Recognition of Blastocystis glutaredoxin-5 by a helical minibinder

The target is mitochondrial monothiol glutaredoxin-5 from Blastocystis, a member of a protein family involved in handling iron-sulfur clusters.

Target sequence: MFRGITTFRLTGQLMKNYSRFPRVFFSSQSVDESDDDFKPKSKVKDENPEEVLKFIDKIVHDNKVMLFMKGTPTAPVCGFSLRVVNILKHLGCDFASANILTSPSVRQNLKTYSDWPTFPQLFINGEFVGGCDIVTDLYKSGELKKMLEDAGAIVHPEKK

The binder has 75 residues and starts from this sequence: GPSEEEALEEFMKEVFDLDSLFSKEEMVEIFKEIEEEIRGNRRLLEMLKKWVEFYMDPDNPEYEREMREVLRALQ

Backbone model:
Amino acid sequence: MFRGITTFRLTGQLMKNYSRFPRVFFSSQSVDESDDDFKPKSKVKDENPEEVLKFIDKIVHDNKVMLFMKGTPTAPVCGFSLRVVNILKHLGCDFASANILTSPSVRQNLKTYSDWPTFPQLFINGEFVGGCDIVTDLYKSGELKKMLEDAGAIVHPEKK
Amino acid sequence: GPSEEEALEEFMKEVFDLDSLFSKEEMVEIFKEIEEEIRGNRRLLEMLKKWVEFYMDPDNPEYEREMREVLRALQ
């Protein structure tokens, strides 16, 4: 793995054939998420922690797959949030999402709700699965795909 | 030149591709090695800085501390 850096040192002269990859990560052009409907709800709550925790509990149970992230699936602000989005899209998963940057109250209370300090945070059938590292490990092992299939969330298995 | 910038961009896309999925520890080392390789090239350093900033995680103190070291080297 780390030898890829040494390859970069040499490829400065050999990168003629790699220009065909899309350059624009933050201008995602995915058309398969109708999940943007949930973004406005992240600002519904006042600062009462008990009410915000109830709101979080409702939203994670109302959606088969719920992703709390920095940014949106079409305009991610954080590379770790983008990684989870890309994993879910690759698996053909429909998911709801919420941009925690629009609500400091939801962001703070999610850390309490999940007992997890970082974002992204993925929930399946109301249960916290993990952040980027855990989701990545589950993806690599094939367990994530099975969890999503068992939840009935795989709808586009050949998606890009 | 523009070809060097394109090469860095394509390399960074490969680093963060779903086929790679490097750990946070591995990414820190990759950023450090790239910084050493491009040291002295201001345009490439600015490009790398944007990638490093995109992969910051203020909610992860140990990783944030290591990435801050990378950012300081990019000055």
């Amino acid at each position: 793995m780390f030898r890829g850096i040494t390859t970069f040192r040499l490829t400065g002269q050999l990168m003629k054939n790699y220009s065909r990859f899309p350059r624009v990560f933050f201008s995602s052009q995915s058309v398969d998420e109708s999940d943007d409907d949930f973004k406005p709800k992240s600002k519904v709550k006042d600062e009462n922690p008990e009410e915000v925790l109830k709101f979080i509990d409702k939203i994670v149970h109302d959606n088969k797959v719920m992703l709390f992230m920095k940014g949106t699936p079409t305009a991610p602000v954080c590379g770790f949030s983008l990684r989870v989005v890309n994993i879910l899209k690759h698996l053909g998963c429909d998911f709801a999402s919420a941009n925690i940057l629009t609500s400091p109250s939801v962001r703070q209370n999610l850390k309490t709700y999940s007992d997890w300090p970082t974002f992204p945070q993925l929930f399946i059938n109301g249960e916290f699965v993990g952040g980027c590292d855990i989701v990545t490990d589950l993806y690599k092992s094939g367990e994530l795909k099975k969890m999503l299939e068992d939840a009935g969330a795989i709808v586009h298995p050949e998606k890009k | 030149g523009p070809s060097e910038e394109e090469a860095l961009e394509e390399f960074m896309k490969e680093v963060f591709d779903l086929d790679s999925l490097f750990s946070k520890e591995e990414m820190v080392e990759i950023f450090k090695e790239i910084e050493e390789e491009i040291r002295g090239n201001r345009r490439l350093l600015e490009m790398l800085k944007k990638w490093v900033e995109f992969y910051m995680d203020p909610d992860n103190p140990e990783y944030e501390r290591e990435m801050r070291e990378v950012l300081r080297a990019l000055q």

The site on the target centres on a loop, Pro76 to Cys78, and the helix that follows it, which presents Gly79, Phe80, Leu82, Arg83, Asn86, Ile87 and His90. Thr136, Tyr139 and Lys140 extend this surface, and Lys70, Arg107 and Lys111 form a basic patch near Thr118. All structures and effects on binding described here are computed, not measured.

The starting binder, which is the first reference, meets the site with Leu18 and Leu21 from one loop, Phe54 and Tyr55 from its third helix, and Asp57 and Asp59 from a later loop, among other residues. Its first helix lies against the target's N-terminal segment. Each step alters the reference, and a variant that ranks higher takes its place.

The first step, K13R, is predicted to be damaging. Lys13, in the binder's first helix, lies against target Pro22, Arg23 and Phe25, whereas the arginine finds no lasting partner. The binder shifts, and its Trp51 also leaves target Phe25. Since the charge is conserved, the cost may come from the lost packing. Lys13 stays.

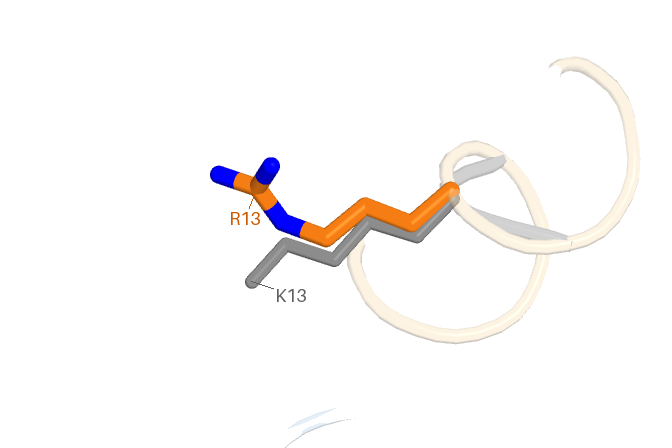
K13R, with the old binder laid onto the new pose, the old side chain gray and the new one orange; target residues, blue in the close-ups, are too distant to be drawn here. Here and below, any dashes link polar atoms that lie close in one sampled model; only those that persist from model to model count as bonds in the text.

Made together, L8T and L21R are far inferior by the score. Binder Leu8, in the first helix, has no regular contact with the target, but Leu21 nestles among target Arg83, Thr136, Tyr139 and Lys140, and its backbone hydrogen-bonds to Lys140. The variant cannot be placed reliably on the target. A positive charge between basic residues is a plausible cause, although Thr8 could also weaken the binder's fold. Neither substitution is kept.

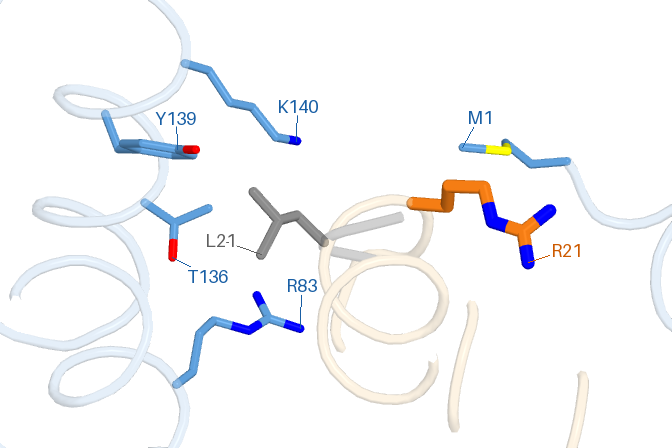
L21R, with the variant laid onto the earlier pose, beside target Met1, Arg83, Thr136, Tyr139 and Lys140.

With N60D, the modelled interface improves. This binder loop position only grazes target Thr118, whether it holds asparagine or aspartate. As the pose adjusts, binder Lys13 and Trp51 lose target Phe25, and binder Lys24 loses its salt bridge to target Asp133, so direct contacts do not explain the gain. The added negative charge may complement the basic patch that neighbouring Asp59 already engages. This variant becomes the reference.

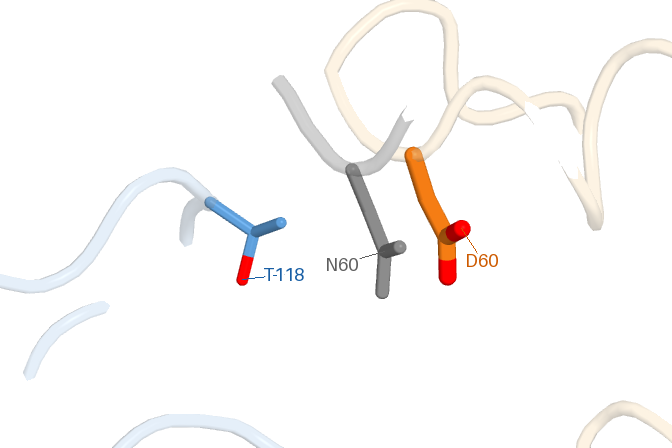
N60D beside target Thr118.

K50F makes the design less likely to bind, by the model. Neither lysine nor phenylalanine at this position in the binder's third helix holds a consistent contact with the target. The pose changes, but the contacts offer no clear reason for the loss, and Lys50 is retained.

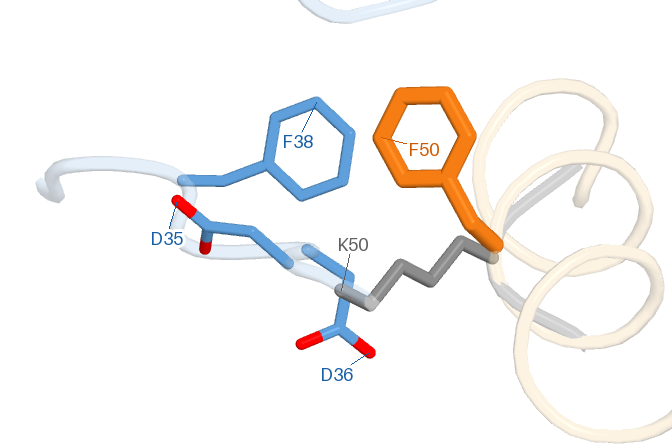
K50F, with the old binder laid onto the new pose, near target Asp35, Asp36 and Phe38.

The modelled interface deteriorates sharply with L18F. Binder Leu18 reaches from its loop to Asn86, Ile87 and His90 on the target helix. Phenylalanine keeps these partners and adds target Tyr139, while the binder moves. The larger, flat ring probably fits this surface less well than a branched aliphatic chain, and touching more of the target does not compensate. The reference is unchanged.

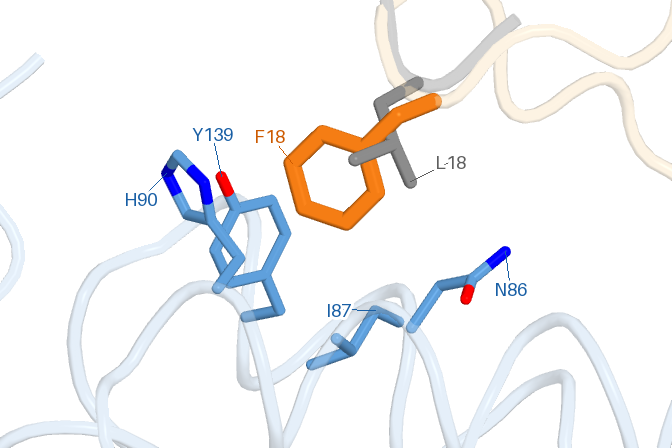
L18F, with the old binder laid onto the new pose, among target Asn86, Ile87, His90 and Tyr139.

At the same position, L18E is predicted to be severely damaging. Glutamate merely brushes target Asn86 and His90 and loses Ile87, although in the altered pose binder Phe11 gains target Tyr18. A carboxylate is costly to strip of water and is a poor replacement for nonpolar packing. Taken with the phenylalanine result, this suggests that both shape and hydrophobicity matter here. Leu18 remains.

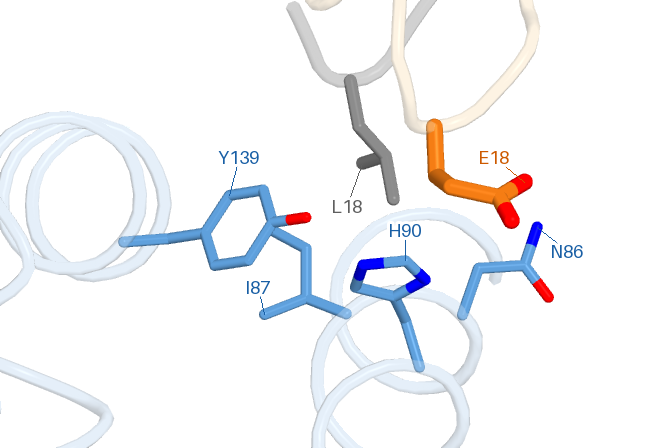
L18E with target Asn86, Ile87, His90 and Tyr139.

E6I is predicted to be tolerated, with little change in rank. Glu6, in the binder's first helix, makes only glancing contact with target Arg20, while isoleucine rests on target Phe21 and Pro22 in a shifted pose. This added nonpolar contact with the N-terminal segment brings no evident benefit, and the substitution is not carried forward.

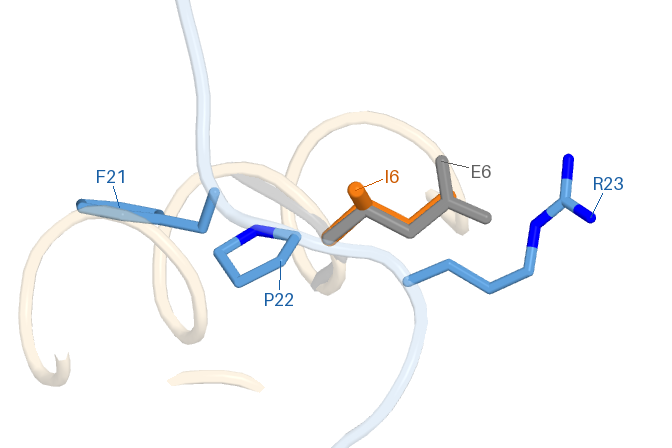
E6I, with the old binder laid onto the new pose, beside target Phe21, Pro22 and Arg23.

The next step, D17S, is superior by the score. Neither side chain engages the target persistently, so the contacts leave the gain unexplained. Position 17 directly precedes Leu18 in the binder loop, and the pose does shift. A small, uncharged residue may let that loop settle more favorably. Ser17 joins Asp60 in the reference.

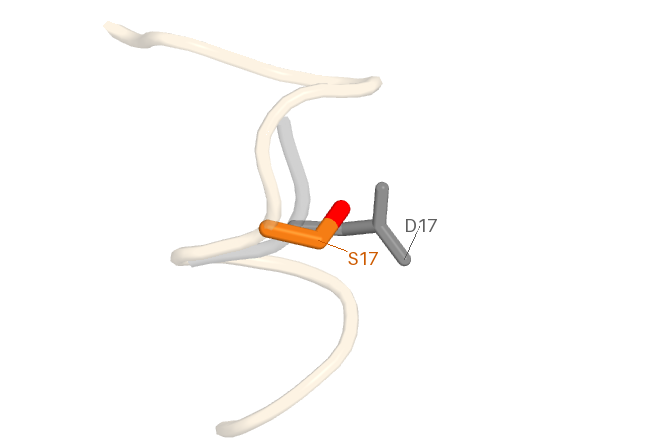
D17S, with no target residue near enough to be drawn.

L21D leaves the design much less likely to bind, by the model. The leucine's packing against target Arg83, Thr136, Tyr139 and Lys140 disappears, as does its backbone hydrogen bond, and the aspartate lies near the like charge of target Asp137. In the new pose, target Arg83 bonds to the backbone of binder Phe16, Ser17 and Ser20 instead of Phe22, and binder Phe11 leaves target Leu10. The new hydrogen bonds apparently cannot offset lost packing and charge repulsion. Leu21 is kept.

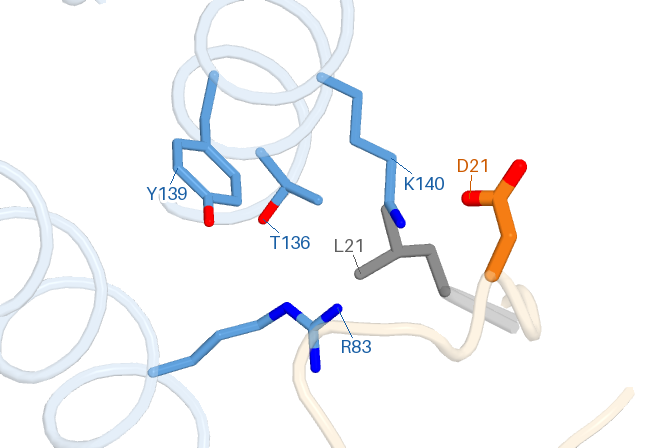
L21D among target Arg83, Thr136, Tyr139 and Lys140.

D60L is inferior by the score. Leucine sits against target Thr118, which the aspartate hardly reaches. The binder moves, restoring the salt bridge from its Lys24 to target Asp133, while its Phe11 and Trp51 lose target Leu10 and Phe26, respectively. Aspartate has now outranked both a neutral amide and a hydrocarbon, which suggests that charge is worth more here than close packing. Asp60 stays.

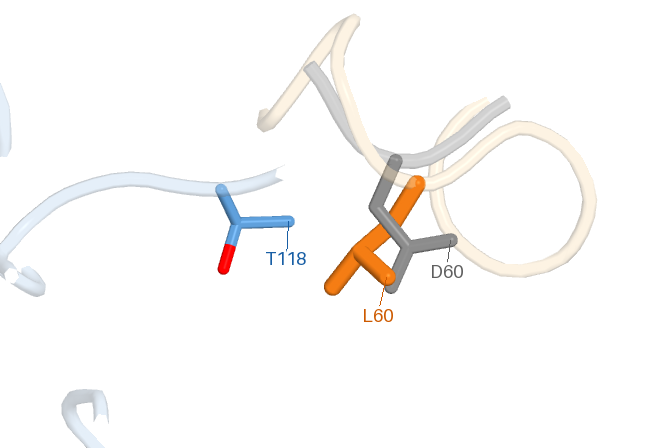
D60L beside target Thr118.

F11E leaves the modelled interface about as favorable as before. In the current reference, Phe11 of the binder's first helix lies on target Leu10 and Leu14. Glutamate holds no such contact, and binder Trp51 parts from target Phe26 as the pose changes. That an aromatic side chain can be lost so cheaply implies that this packing on the N-terminal segment contributes little. The reference keeps Phe11.

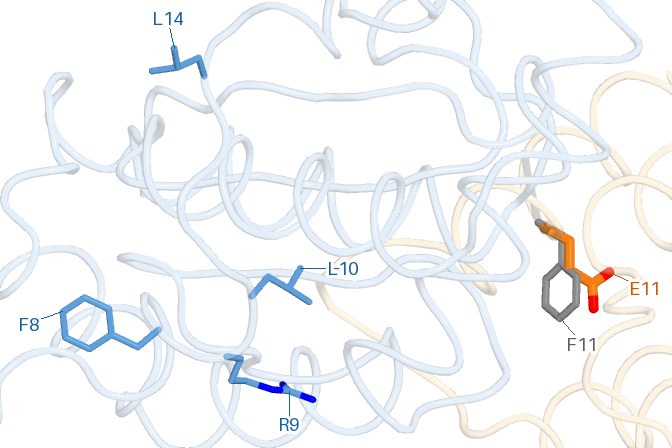
F11E with target Phe8, Arg9, Leu10 and Leu14.

E6D is essentially neutral by the score. Binder Glu6 by now rests against target Ser19, and the shorter aspartate has no stable partner. With the accompanying shift, binder Ile30 meets target Phe2 and binder Trp51 leaves target Phe26. Glutamate, isoleucine and aspartate all appear to serve about equally at this position, and Glu6 is left in place.

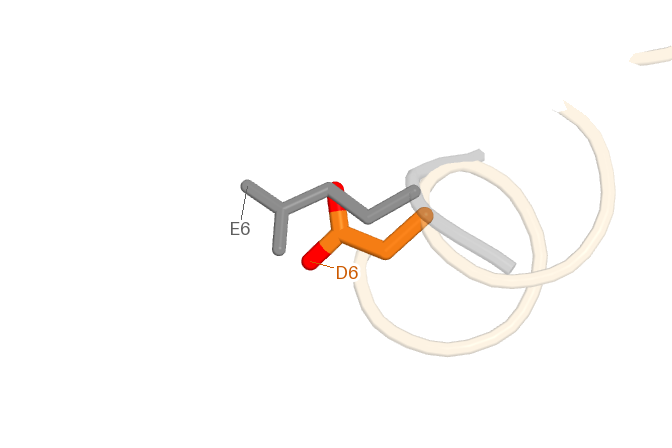
E6D, with the old binder laid onto the new pose and no target residue near enough to be drawn.

The pair I34M and Y55A is predicted to be highly damaging. In the binder's second helix, Ile34 has no settled target contact and methionine only skims target Thr11. In the third helix, Tyr55 covers target Gly79 and Phe80, whereas alanine scarcely reaches Phe80. Binder Met27 also loses Phe80, and the backbone of binder Leu21 loses its bond to target Lys140, though binder Phe16 gains target Gly79. Removal of the aromatic ring is the likelier cause, since glycine leaves an open surface that a large side chain can cover, but the substitutions are not tested separately. Both are dropped.

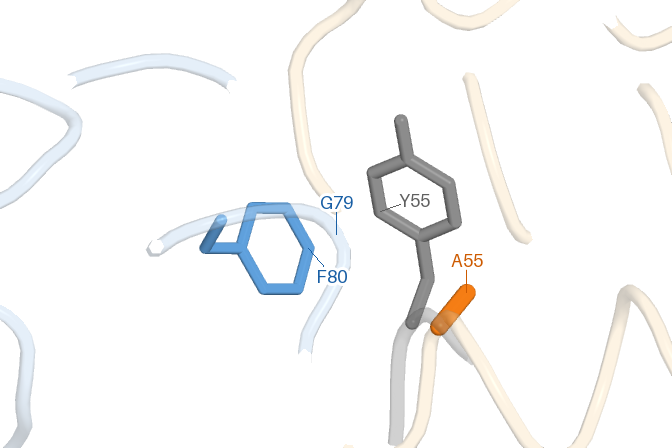
Y55A against target Gly79 and Phe80.

With S3F, the design is about as likely to bind as the reference, by the model. Position 3 lies at the binder's N-terminal end, and although the pose moves, neither residue stays in touch with the target. The added ring seems to have nothing to recognize, and it is not adopted.

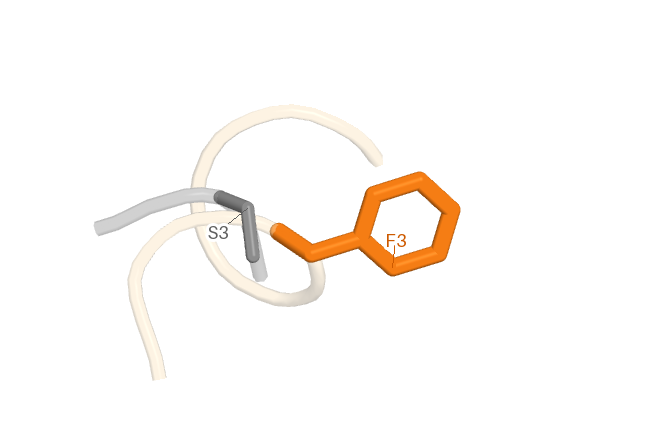
S3F, with the old binder laid onto the new pose and no target residue within drawing distance.

L44M is predicted to be tolerated, without a clear gain. Leu44, in the binder's third helix, has no sustained target contact, while methionine reaches target Phe2 in a shifted pose. As at position 6, a new contact with the target's N-terminal segment appears to count for little. The reference stands.

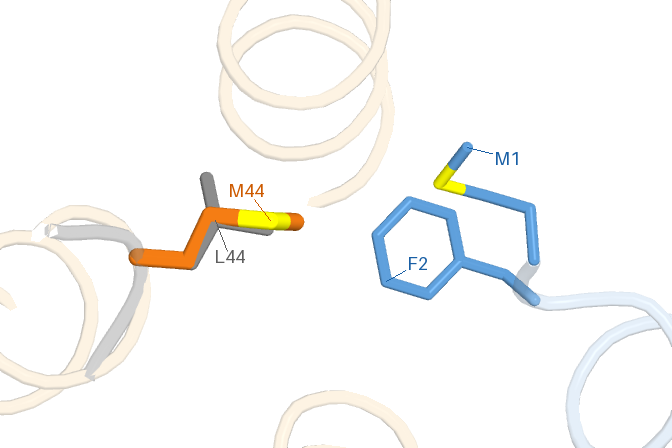
L44M, with the old binder laid onto the new pose, near target Met1 and Phe2.

Under L21E, the modelled interface deteriorates greatly. Of the leucine's contacts, glutamate retains only a light touch on target Lys140. The binder resettles, with the backbones of its Ser17 and Ser20 bonding to target Arg83 and Lys140, respectively, while its Phe22 loses the bond to Arg83. Like aspartate, the longer acid fares poorly despite the basic residues nearby. This part of the target probably recognizes a nonpolar group, using the ring of Tyr139 and the aliphatic stems of Arg83 and Lys140. Leu21 is again retained.

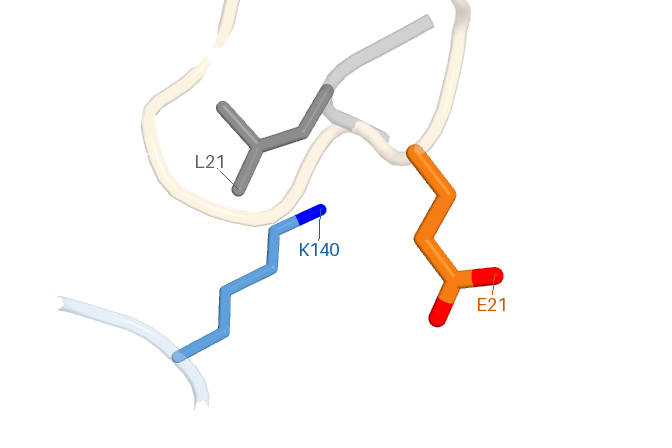
L21E, with the old binder laid onto the new pose, beside target Lys140.

The combination of F22P and E29T is predicted to be advantageous. At binder loop position 22, proline preserves the backbone hydrogen bond to target Arg83, which it can accept through its carbonyl. Position 29, in the second helix, has no enduring target contact before or after. The pose shifts, but no new contact accounts for the gain. Proline may stiffen the loop beside Leu21, though its effect cannot be separated from that of Thr29. Both enter the reference.

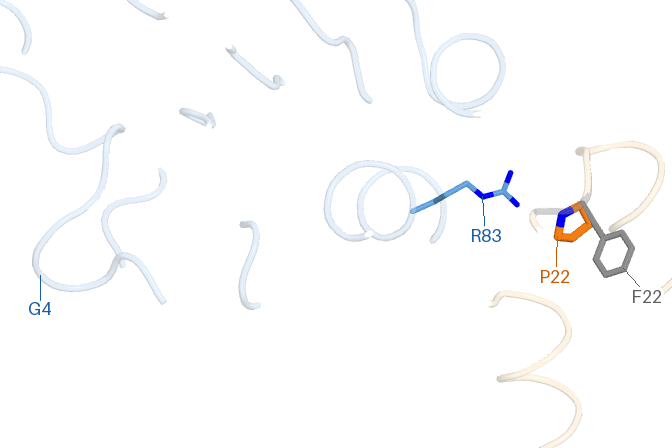
F22P with target Gly4 and Arg83.

This last reference is the best design of the series. It carries D17S, F22P, E29T and N60D, is far superior to the start by the score, and has a confidently predicted interface.

Final sequence: GPSEEEALEEFMKEVFSLDSLPSKEEMVTIFKEIEEEIRGNRRLLEMLKKWVEFYMDPDDPEYEREMREVLRALQ

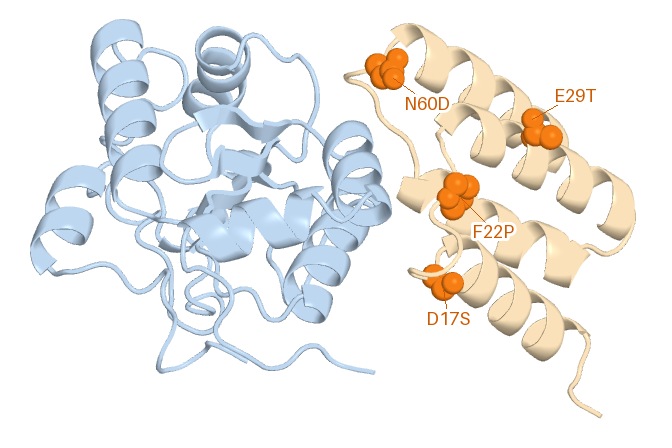
The whole final complex, with the target pale blue, the binder pale orange and the side chains that differ from the start as orange spheres.

For this target, the predictions favor a binder loop that presents medium-sized aliphatic side chains: Leu18 against target Asn86, Ile87 and His90, and Leu21 among target Arg83, Thr136, Tyr139 and Lys140. Backbone hydrogen bonds from binder positions 21 and 22 accompany this packing. Serine is preferred to aspartate at position 17, and Pro22 is favored in combination with Thr29.

The best model also places aromatic residues over the centre of the site. Binder Phe54 covers target Val77, Cys78, Gly79 and Leu82, with a hydrogen bond between its backbone and that of Gly79, while binder Tyr55 lies on target Gly79 and Phe80. Binder Lys24, Met27, Asp57 and Tyr63 gather around the same target phenylalanine. An acidic binder loop answers the basic patch, with Asp57 paired to target Lys70, Asp59 to target Lys70, Arg107 and Lys111, and Asp60 alongside. Of these binder positions only 55 and 60 are varied, so the roles of the others rest on the modelled structure.

The predictions argue against an acid or a bulky ring at binder position 18, an acid at 21, and the substitutions K13R, K50F and D60L. Arginine at 21 and alanine at 55 also look unfavorable, although each appears only in a paired step. Extra packing on the target's N-terminal segment earns no evident reward. What the model favors is a pair of well-fitted leucines, aromatic cover around target Gly79 and Phe80, and negative charge facing the basic patch.